Researcher: An isoleucine on a strand sits at the centre of this site, with charged side chains around it. The target is a GRAM domain-containing protein from Lachnospiraceae, possibly just one domain, and the binder is a nanobody.

Target sequence: MVTGRKDNIILKSQGTIERRSAWQIGHLYLTGNNLYFMQMNKCLFEIGLDRIIKICIIKKTWLLGCKVKQLCIDYHSVKGEQQIYLALAEPEKWVSIIKKTMALKLIERRGYNGAKPESPNDS

Starting nanobody: EVQLVESGGGLVQPGGSLRLSCVGSGRTLGDYSTGWYRQAPGQEPEFLARIFIDGKAYYADSVKGRFTISRDLAKSTVYLQMDYLKPEDTAVYYCNAYDVLIDDSAWGQGTQVTVSS

In silico complex, binder last:
Amino acid sequence: MVTGRKDNIILKSQGTIERRSAWQIGHLYLTGNNLYFMQMNKCLFEIGLDRIIKICIIKKTWLLGCKVKQLCIDYHSVKGEQQIYLALAEPEKWVSIIKKTMALKLIERRGYNGAKPESPNDS
Amino acid sequence: EVQLVESGGGLVQPGGSLRLSCVGSGRTLGDYSTGWYRQAPGQEPEFLARIFIDGKAYYADSVKGRFTISRDLAKSTVYLQMDYLKPEDTAVYYCNAYDVLIDDSAWGQGTQVTVSS
């Protein structure tokens, strides 16, 4: 069990990632602050929404030449710049909701800072 | 779409310093994460540093302690301060900006840094 995973869950789906030439099935969770992937009680990765560099959907050649849509996320973590690929049932829905969540977080932060996201005194 | 122009490159002796600038136009850089990369001839681009929209900065291990990324949002500018320069830092330096919300990204044309005695 991952301590601290008590934030409100905005979206959850079963998904599959490829690691070391094997497919690992688990669940992807979105909260107001992060995106994390659980296999049983183990968190395989966690991405802070404010550390995402790029989100896109790609078609990747898979079994017998079939192309499967995958969610691709470039992000920065304590391990440096990283990239993850996720096969999900509705990847476009995930991109849309992640971006909506990021936009709401940005609006909230700017409101708390008195409509000056970064003043000259902070830089 | 944002447009980026790097400047501040040049010839410098080993141990010297340079400050690179990346000026964004068309859109303010306050909505973009901005990173610096470099590429020497025949090599893959190398990540150096990135600053996120909340002001948090990250560095590649190879430059940590020598390079500092910063920004002046009023001027729509991101800087790379490079200290203790070595011949191995010789490369074309590029800035990159990305806004995930609108899928807008850009690379600058690059600025040459040459570290030579």

Modeller: Every structure and binding outcome here is a prediction, with no measurement behind it. Numbering is sequential along each chain, not by an antibody scheme. That isoleucine is target I53, covered by binder R50, F52 and V100. Around it, binder D31, R50, D54 and D103 form salt bridges with target R110, E81, R51 and K99, respectively. Each round builds on the best design so far, the reference.

Researcher: Does G30Y/S33T, in CDR1, hurt binding?

Modeller: No, it is predicted to help, and becomes the reference. Binder G30 only grazes target R110, whereas Y30 hydrogen-bonds to R110 and the A115 backbone and rests against R110, K116 and P117. Binder T33, with its extra methyl, reaches target I53, where serine has no lasting contact. Either swap could supply the gain.

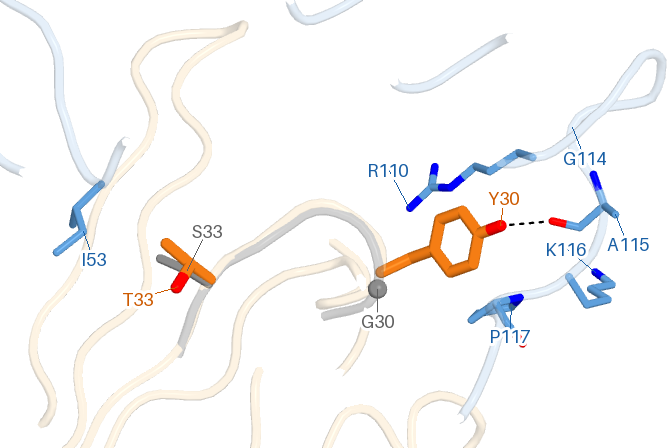
G30Y/S33T, with old side chains gray, new ones orange, and target residues including I53, R110 and P117 blue. Here and below, any dashes link polar atoms that lie close in one sampled model; only those that persist from model to model count as bonds in the text.

Researcher: Does Y30G/D103S bind less or more avidly than the reference?

Modeller: Less avidly, by prediction. Glycine gives up the tyrosine's contacts, and in CDR3, S103 offers target K99 a hydrogen bond in place of a salt bridge. Binder T33, Y37 and I53 also lose their respective contacts with target I53, E81 and L106.

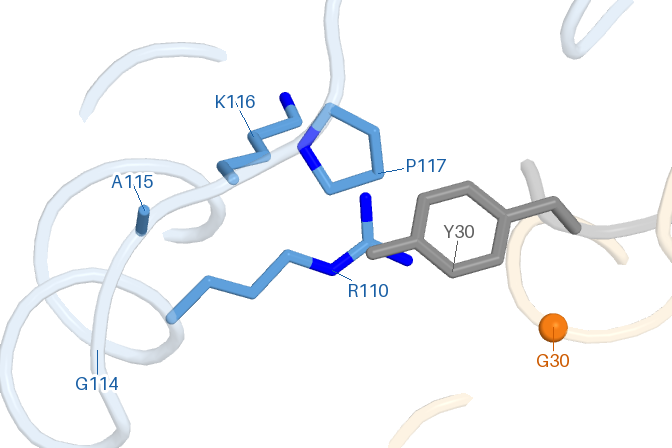
Y30G beside target R110, K116 and P117.

Researcher: Would Y30M/D54L be expected to raise or lower binding?

Modeller: Lower it sharply, most likely. No reliable complex emerges, so the new contacts are unknown. Methionine lacks the tyrosine's hydroxyl, and leucine in CDR2 cannot pair with target R51. Those losses may outweigh any relief from moving an acid away from target D50.

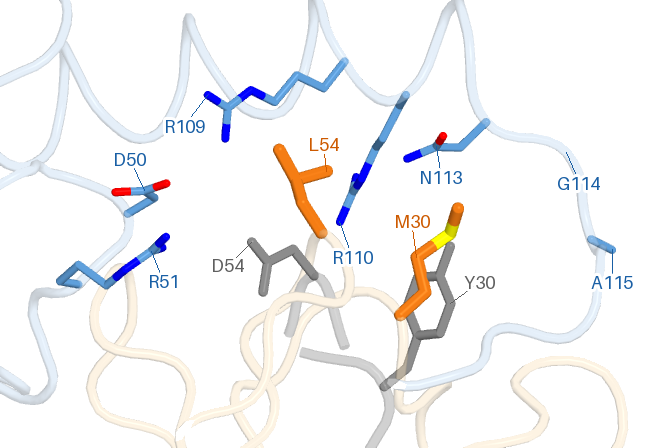
Y30M/D54L near target D50, R51, R109 and R110.

Researcher: Is D103K worth pursuing for binding?

Modeller: No, it is predicted to bind worse. The bridge to target K99 disappears and lysine finds no lasting partner, plausibly because like charges repel. The binder shifts, gaining contacts with target H76 and R109 but losing others, including the bridge from its R50 to target E81.

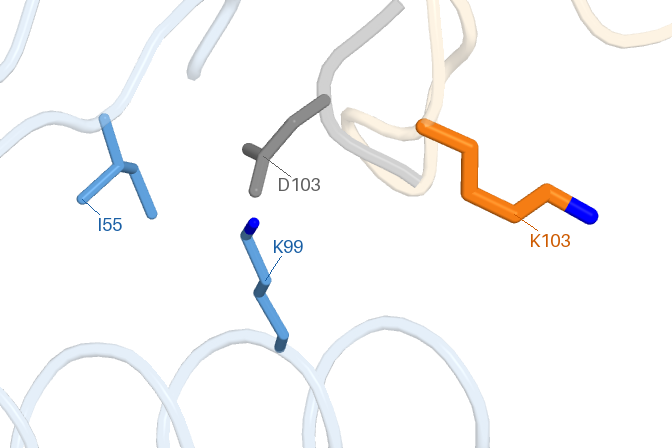
D103K beside target I55 and K99.

Researcher: How would K56T/Y59N, in CDR2, change engagement with the target?

Modeller: It greatly weakens modelled engagement, leaving the binder's placement uncertain. In the reference, binder K56 lies against target R51, while binder Y59 has no persistent contact. Threonine may be too short, or the tyrosine may support the loop; the contacts don't settle it.

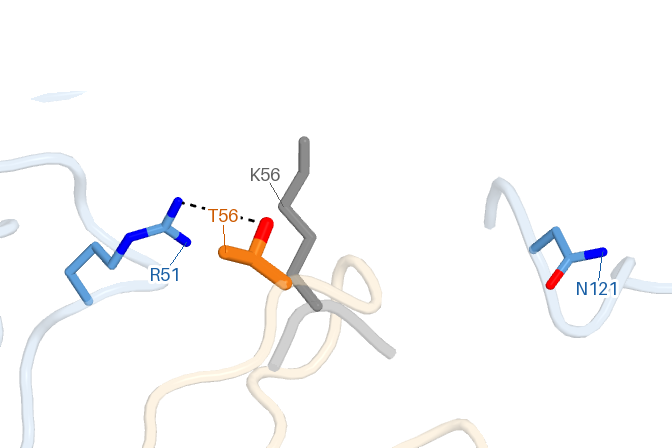
K56T near target R51 and N121.

Researcher: Could D103Y give a tighter hold?

Modeller: No, a far looser predicted hold, with no dependable bound structure. A bulky neutral ring replaces the acid paired with target K99. Together with the lysine result, this suggests that the aspartate's charge matters.

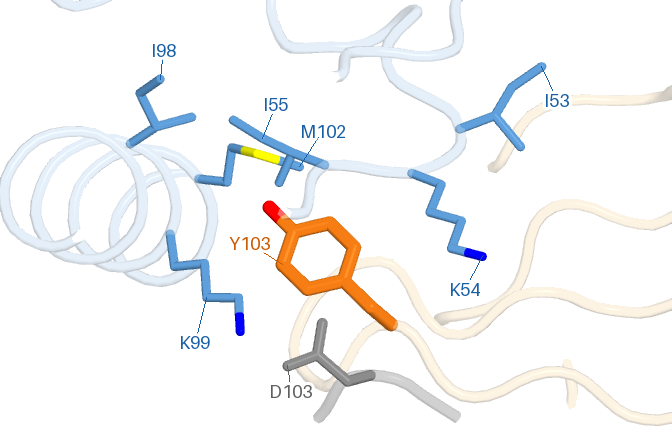
D103Y among target I55, I98, K99 and M102.

Researcher: Does T33W hurt binding?

Modeller: Yes, predicted binding suffers badly, and no clear docking remains. Binder T33 sits against target I53 in the middle of the interface, where there is probably too little room for tryptophan's double ring.

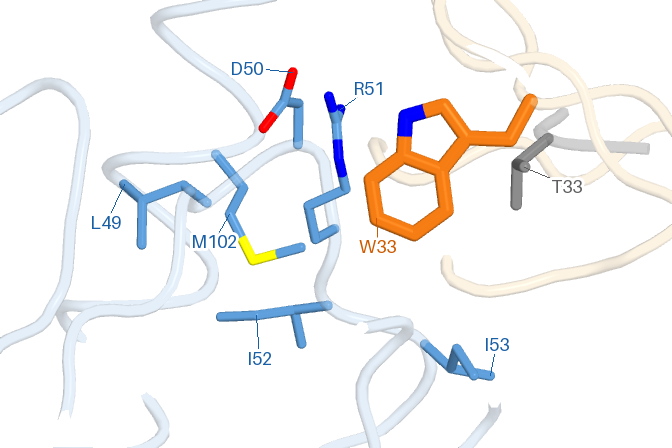
T33W near target R51, I52 and I53.

Researcher: Is T33S/D103E a less or more avid binder?

Modeller: Much less avid, as computed, with no trustworthy arrangement to inspect. Both swaps are conservative, but serine drops a methyl beside target I53, and glutamate lengthens the acid facing target K99. Precise fit may matter at either place, though neither swap is isolated.

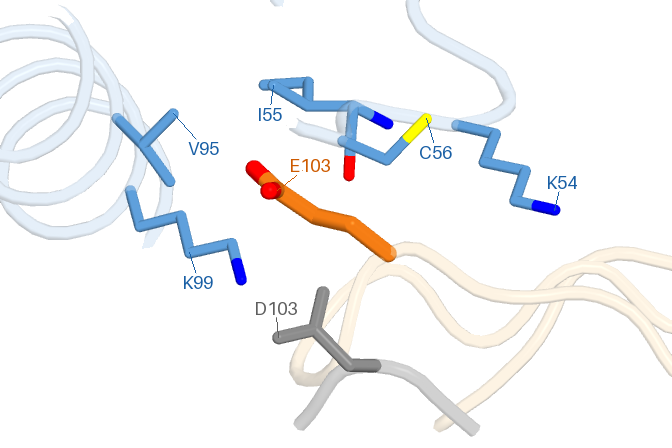
D103E, overlaid on the earlier design's pose, near target K54, I55 and K99.

Researcher: Relative to the reference, should Y58L raise or lower binding?

Modeller: It is expected to lower it greatly, and the complex becomes uncertain. Y58, in the binder's CDR2, hydrogen-bonds to target R51 and leans on R51 and H76. Leucine has neither the hydroxyl nor the flat ring, so hydrophobic character alone seems insufficient.

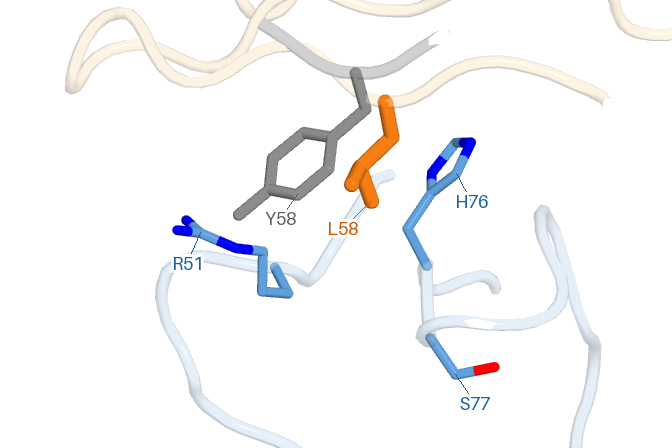
Y58L beside target R51, H76 and S77.

Researcher: Does Y30Q/T33L merit pursuing?

Modeller: No, its predicted binding is worse. Binder Q30 still touches target R110, but without the tyrosine's hydrogen bonds or wider packing. Binder L33 stays on target I53, yet the pose moves: binder L101 gains target M102, while binder Y37, Y98 and V100 lose target E81, I53 and I52, respectively. The larger leucine may be nudging its neighbours away.

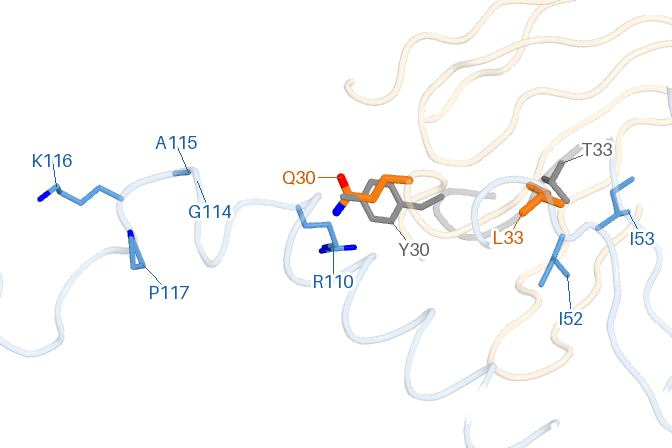
Y30Q/T33L with target I52, I53, R110 and P117.

Researcher: What would D54W/G55Y do to engagement?

Modeller: Weaken it severely, in the prediction, with no credible placement. Tryptophan cannot replace binder D54's bridge to target R51. Binder G55 has no regular target contact, but glycine often permits tight turns, so the added bulk may also distort CDR2.

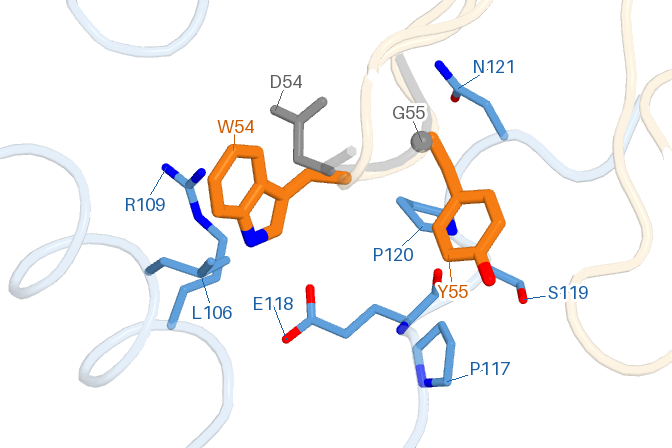
D54W/G55Y, overlaid on the earlier design's pose, near target L106, R109 and P117 through N121.

Researcher: Could Y98H, in CDR3, tighten the hold?

Modeller: Yes, the modelled hold is tighter, and this becomes the reference. Binder Y98 contacts target I53 and K54; the smaller histidine keeps only I53. A compact ring may fit more comfortably, but the contacts alone don't explain the gain.

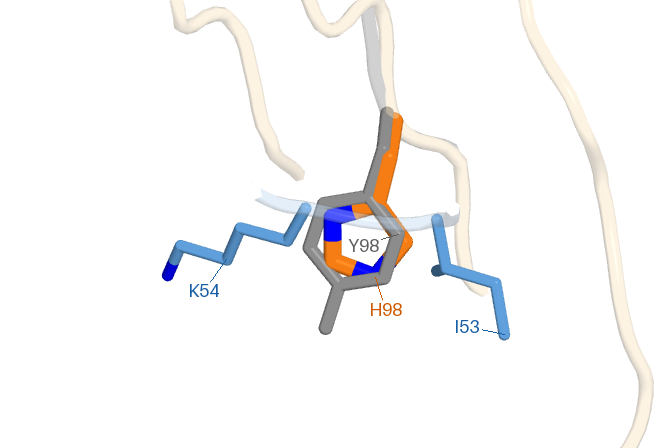
Y98H beside target I53 and K54.

Researcher: Does R50Q/Y58R harm binding?

Modeller: Yes, the predicted harm is large, and no convincing complex forms. In CDR2, R50 covers target I53 and pairs with E81, a salt bridge that neutral glutamine cannot make. Arginine at binder position 58 removes the ring and would bring positive charge toward target R51. Both swaps could contribute.

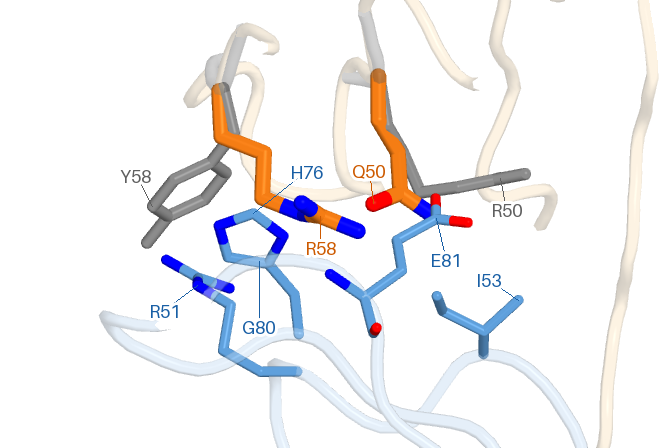
R50Q/Y58R, overlaid on the earlier design's pose, with target R51, I53, H76 and E81.

Researcher: Would I53A/L101F make the nanobody bind less or more avidly?

Modeller: Far less avidly, by prediction, with its position unresolved. The binder's own I53, in CDR2, meets target L106, and its L101, in CDR3, meets target K99 and A103. Alanine may leave a gap against this helical surface, or phenylalanine may crowd it.

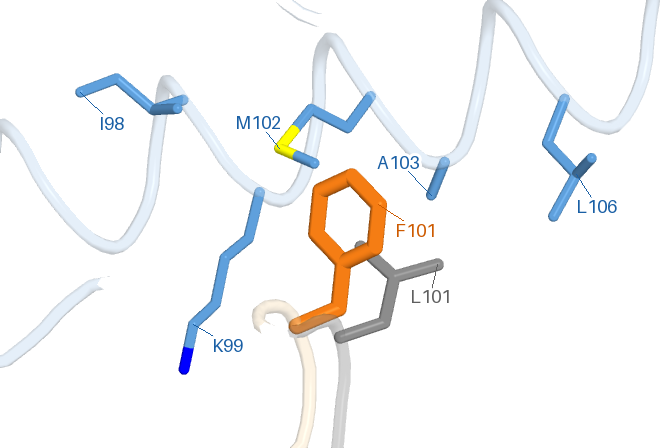
L101F, overlaid on the earlier design's pose, near target K99, M102, A103 and L106.

Researcher: Would F52S/V100E likely raise binding or lower it?

Modeller: The expectation is a steep drop, without a reliable pose. Binder F52 covers target R51, I53 and H76, while binder V100 nestles among target I52, I53, I55 and M102. Serine removes a broad ring, and glutamate would put charge in a greasy patch; either is probably costly.

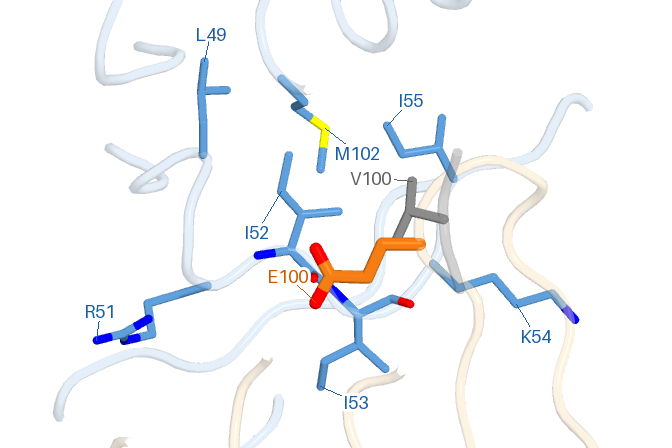
V100E, overlaid on the earlier design's pose, among target I52, I53, I55 and M102.

Researcher: Is Y30N/S105G worth taking further?

Modeller: Not for binding, which is predicted to be about the same, so the reference stays. Binder N30 only brushes target R110, giving up the hydrogen bond and the packing with P117. In CDR3, G105 loses serine's faint contact with target K54. The tyrosine therefore seems dispensable here, unless the glycine compensates.

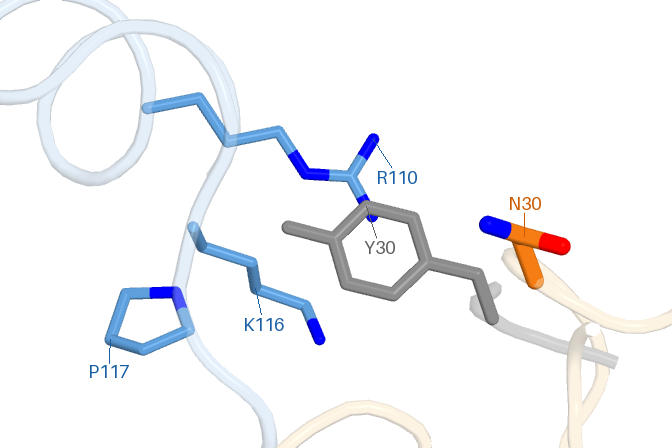
Y30N beside target R110, K116 and P117.

Researcher: How would R27N/Y30E, in CDR1, alter engagement?

Modeller: It weakens computed engagement drastically, leaving no well-defined complex. Binder R27 has no stable target contact, and glutamate might seem a good partner for target R110, so the contacts don't explain this. The loop does become more negative, and E30 would sit beside the binder's acidic D31, which may be unfavorable.

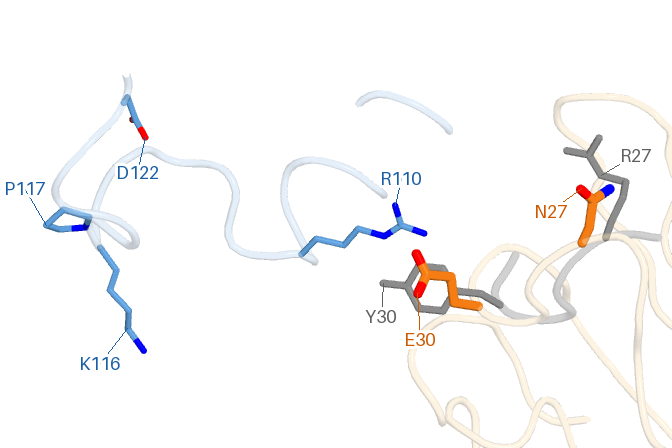
R27N/Y30E with target R110, K116, P117 and D122.

Researcher: Might H98E give a firmer hold?

Modeller: No, a much looser one is predicted, with the docking in doubt. Binder H98 rests on target I53. Although target K54 is nearby, this spot appears to prefer a ring against the isoleucine to a charged group that needs water.

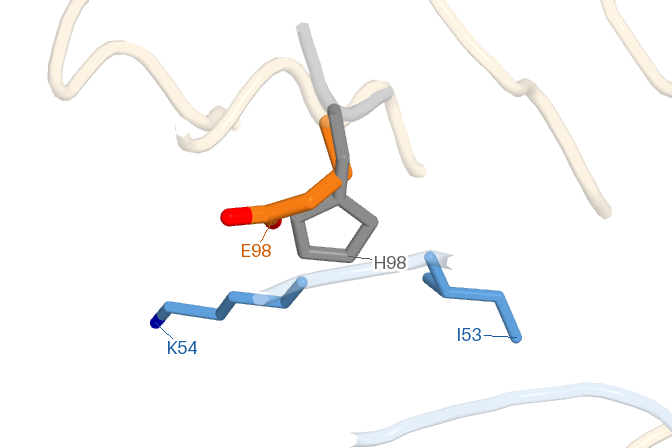
H98E, overlaid on the earlier design's pose, beside target I53 and K54.

Researcher: Does T28N/V100F hurt binding?

Modeller: No, it improves predicted binding and becomes the reference. Binder F100 keeps target I52, I55 and M102 and trades I53 for K54 and K99, while binder L101 regains target M102. In CDR1, N28 merely loses threonine's glancing contact with target D122. The ring probably fills the space between strand and helix better, though the swaps are not tested separately.

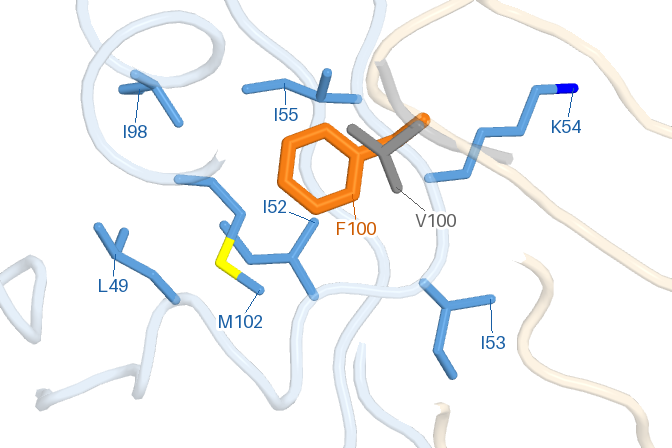
V100F among target I52, K54, I55 and M102.

Researcher: Which design is best overall?

Modeller: The one carrying T28N/G30Y/S33T/Y98H/V100F, predicted to bind far better than the start.

Final sequence: EVQLVESGGGLVQPGGSLRLSCVGSGRNLYDYTTGWYRQAPGQEPEFLARIFIDGKAYYADSVKGRFTISRDLAKSTVYLQMDYLKPEDTAVYYCNAHDFLIDDSAWGQGTQVTVSS

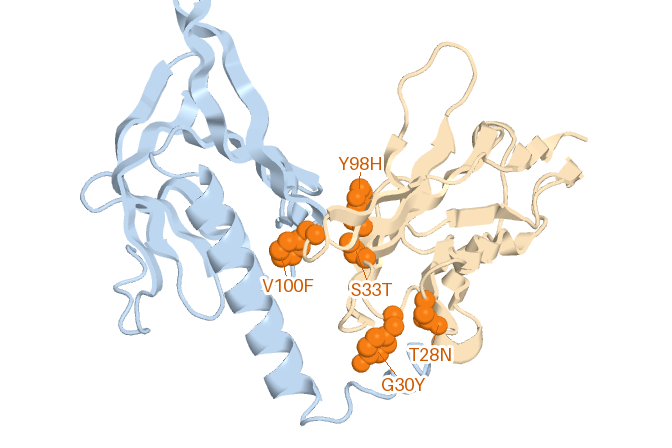
The whole final complex, with the target pale blue, the binder pale orange, and side chains that differ from the start as orange spheres.

Researcher: What does this target want from a binder?

Modeller: The predictions favor close, size-matched packing at the centre. Binder T33, R50, F52 and H98 surround target I53, with a small branched side chain preferred at 33 and a compact ring at 98. Hydrophobic binder F100 spans target I52, I55 and M102, while binder L101 and I53 cover the helical surface.

Around that core, they favor complementary charges: binder D103 with target K99, binder D54 with target R51, and binder R50 with target E81. Binder D31 pairs with target R110, but is never varied. Tyrosine suits binder position 58, against target R51 and H76, whereas the case for it at 30 is less firm.

Single swaps in the binder argue against tryptophan at 33, leucine at 58, glutamate at 98, and lysine or tyrosine at 103. Paired swaps suggest, less directly, avoiding charge at 100, added negative charge in CDR1, and loss of CDR2's rings or salt bridges.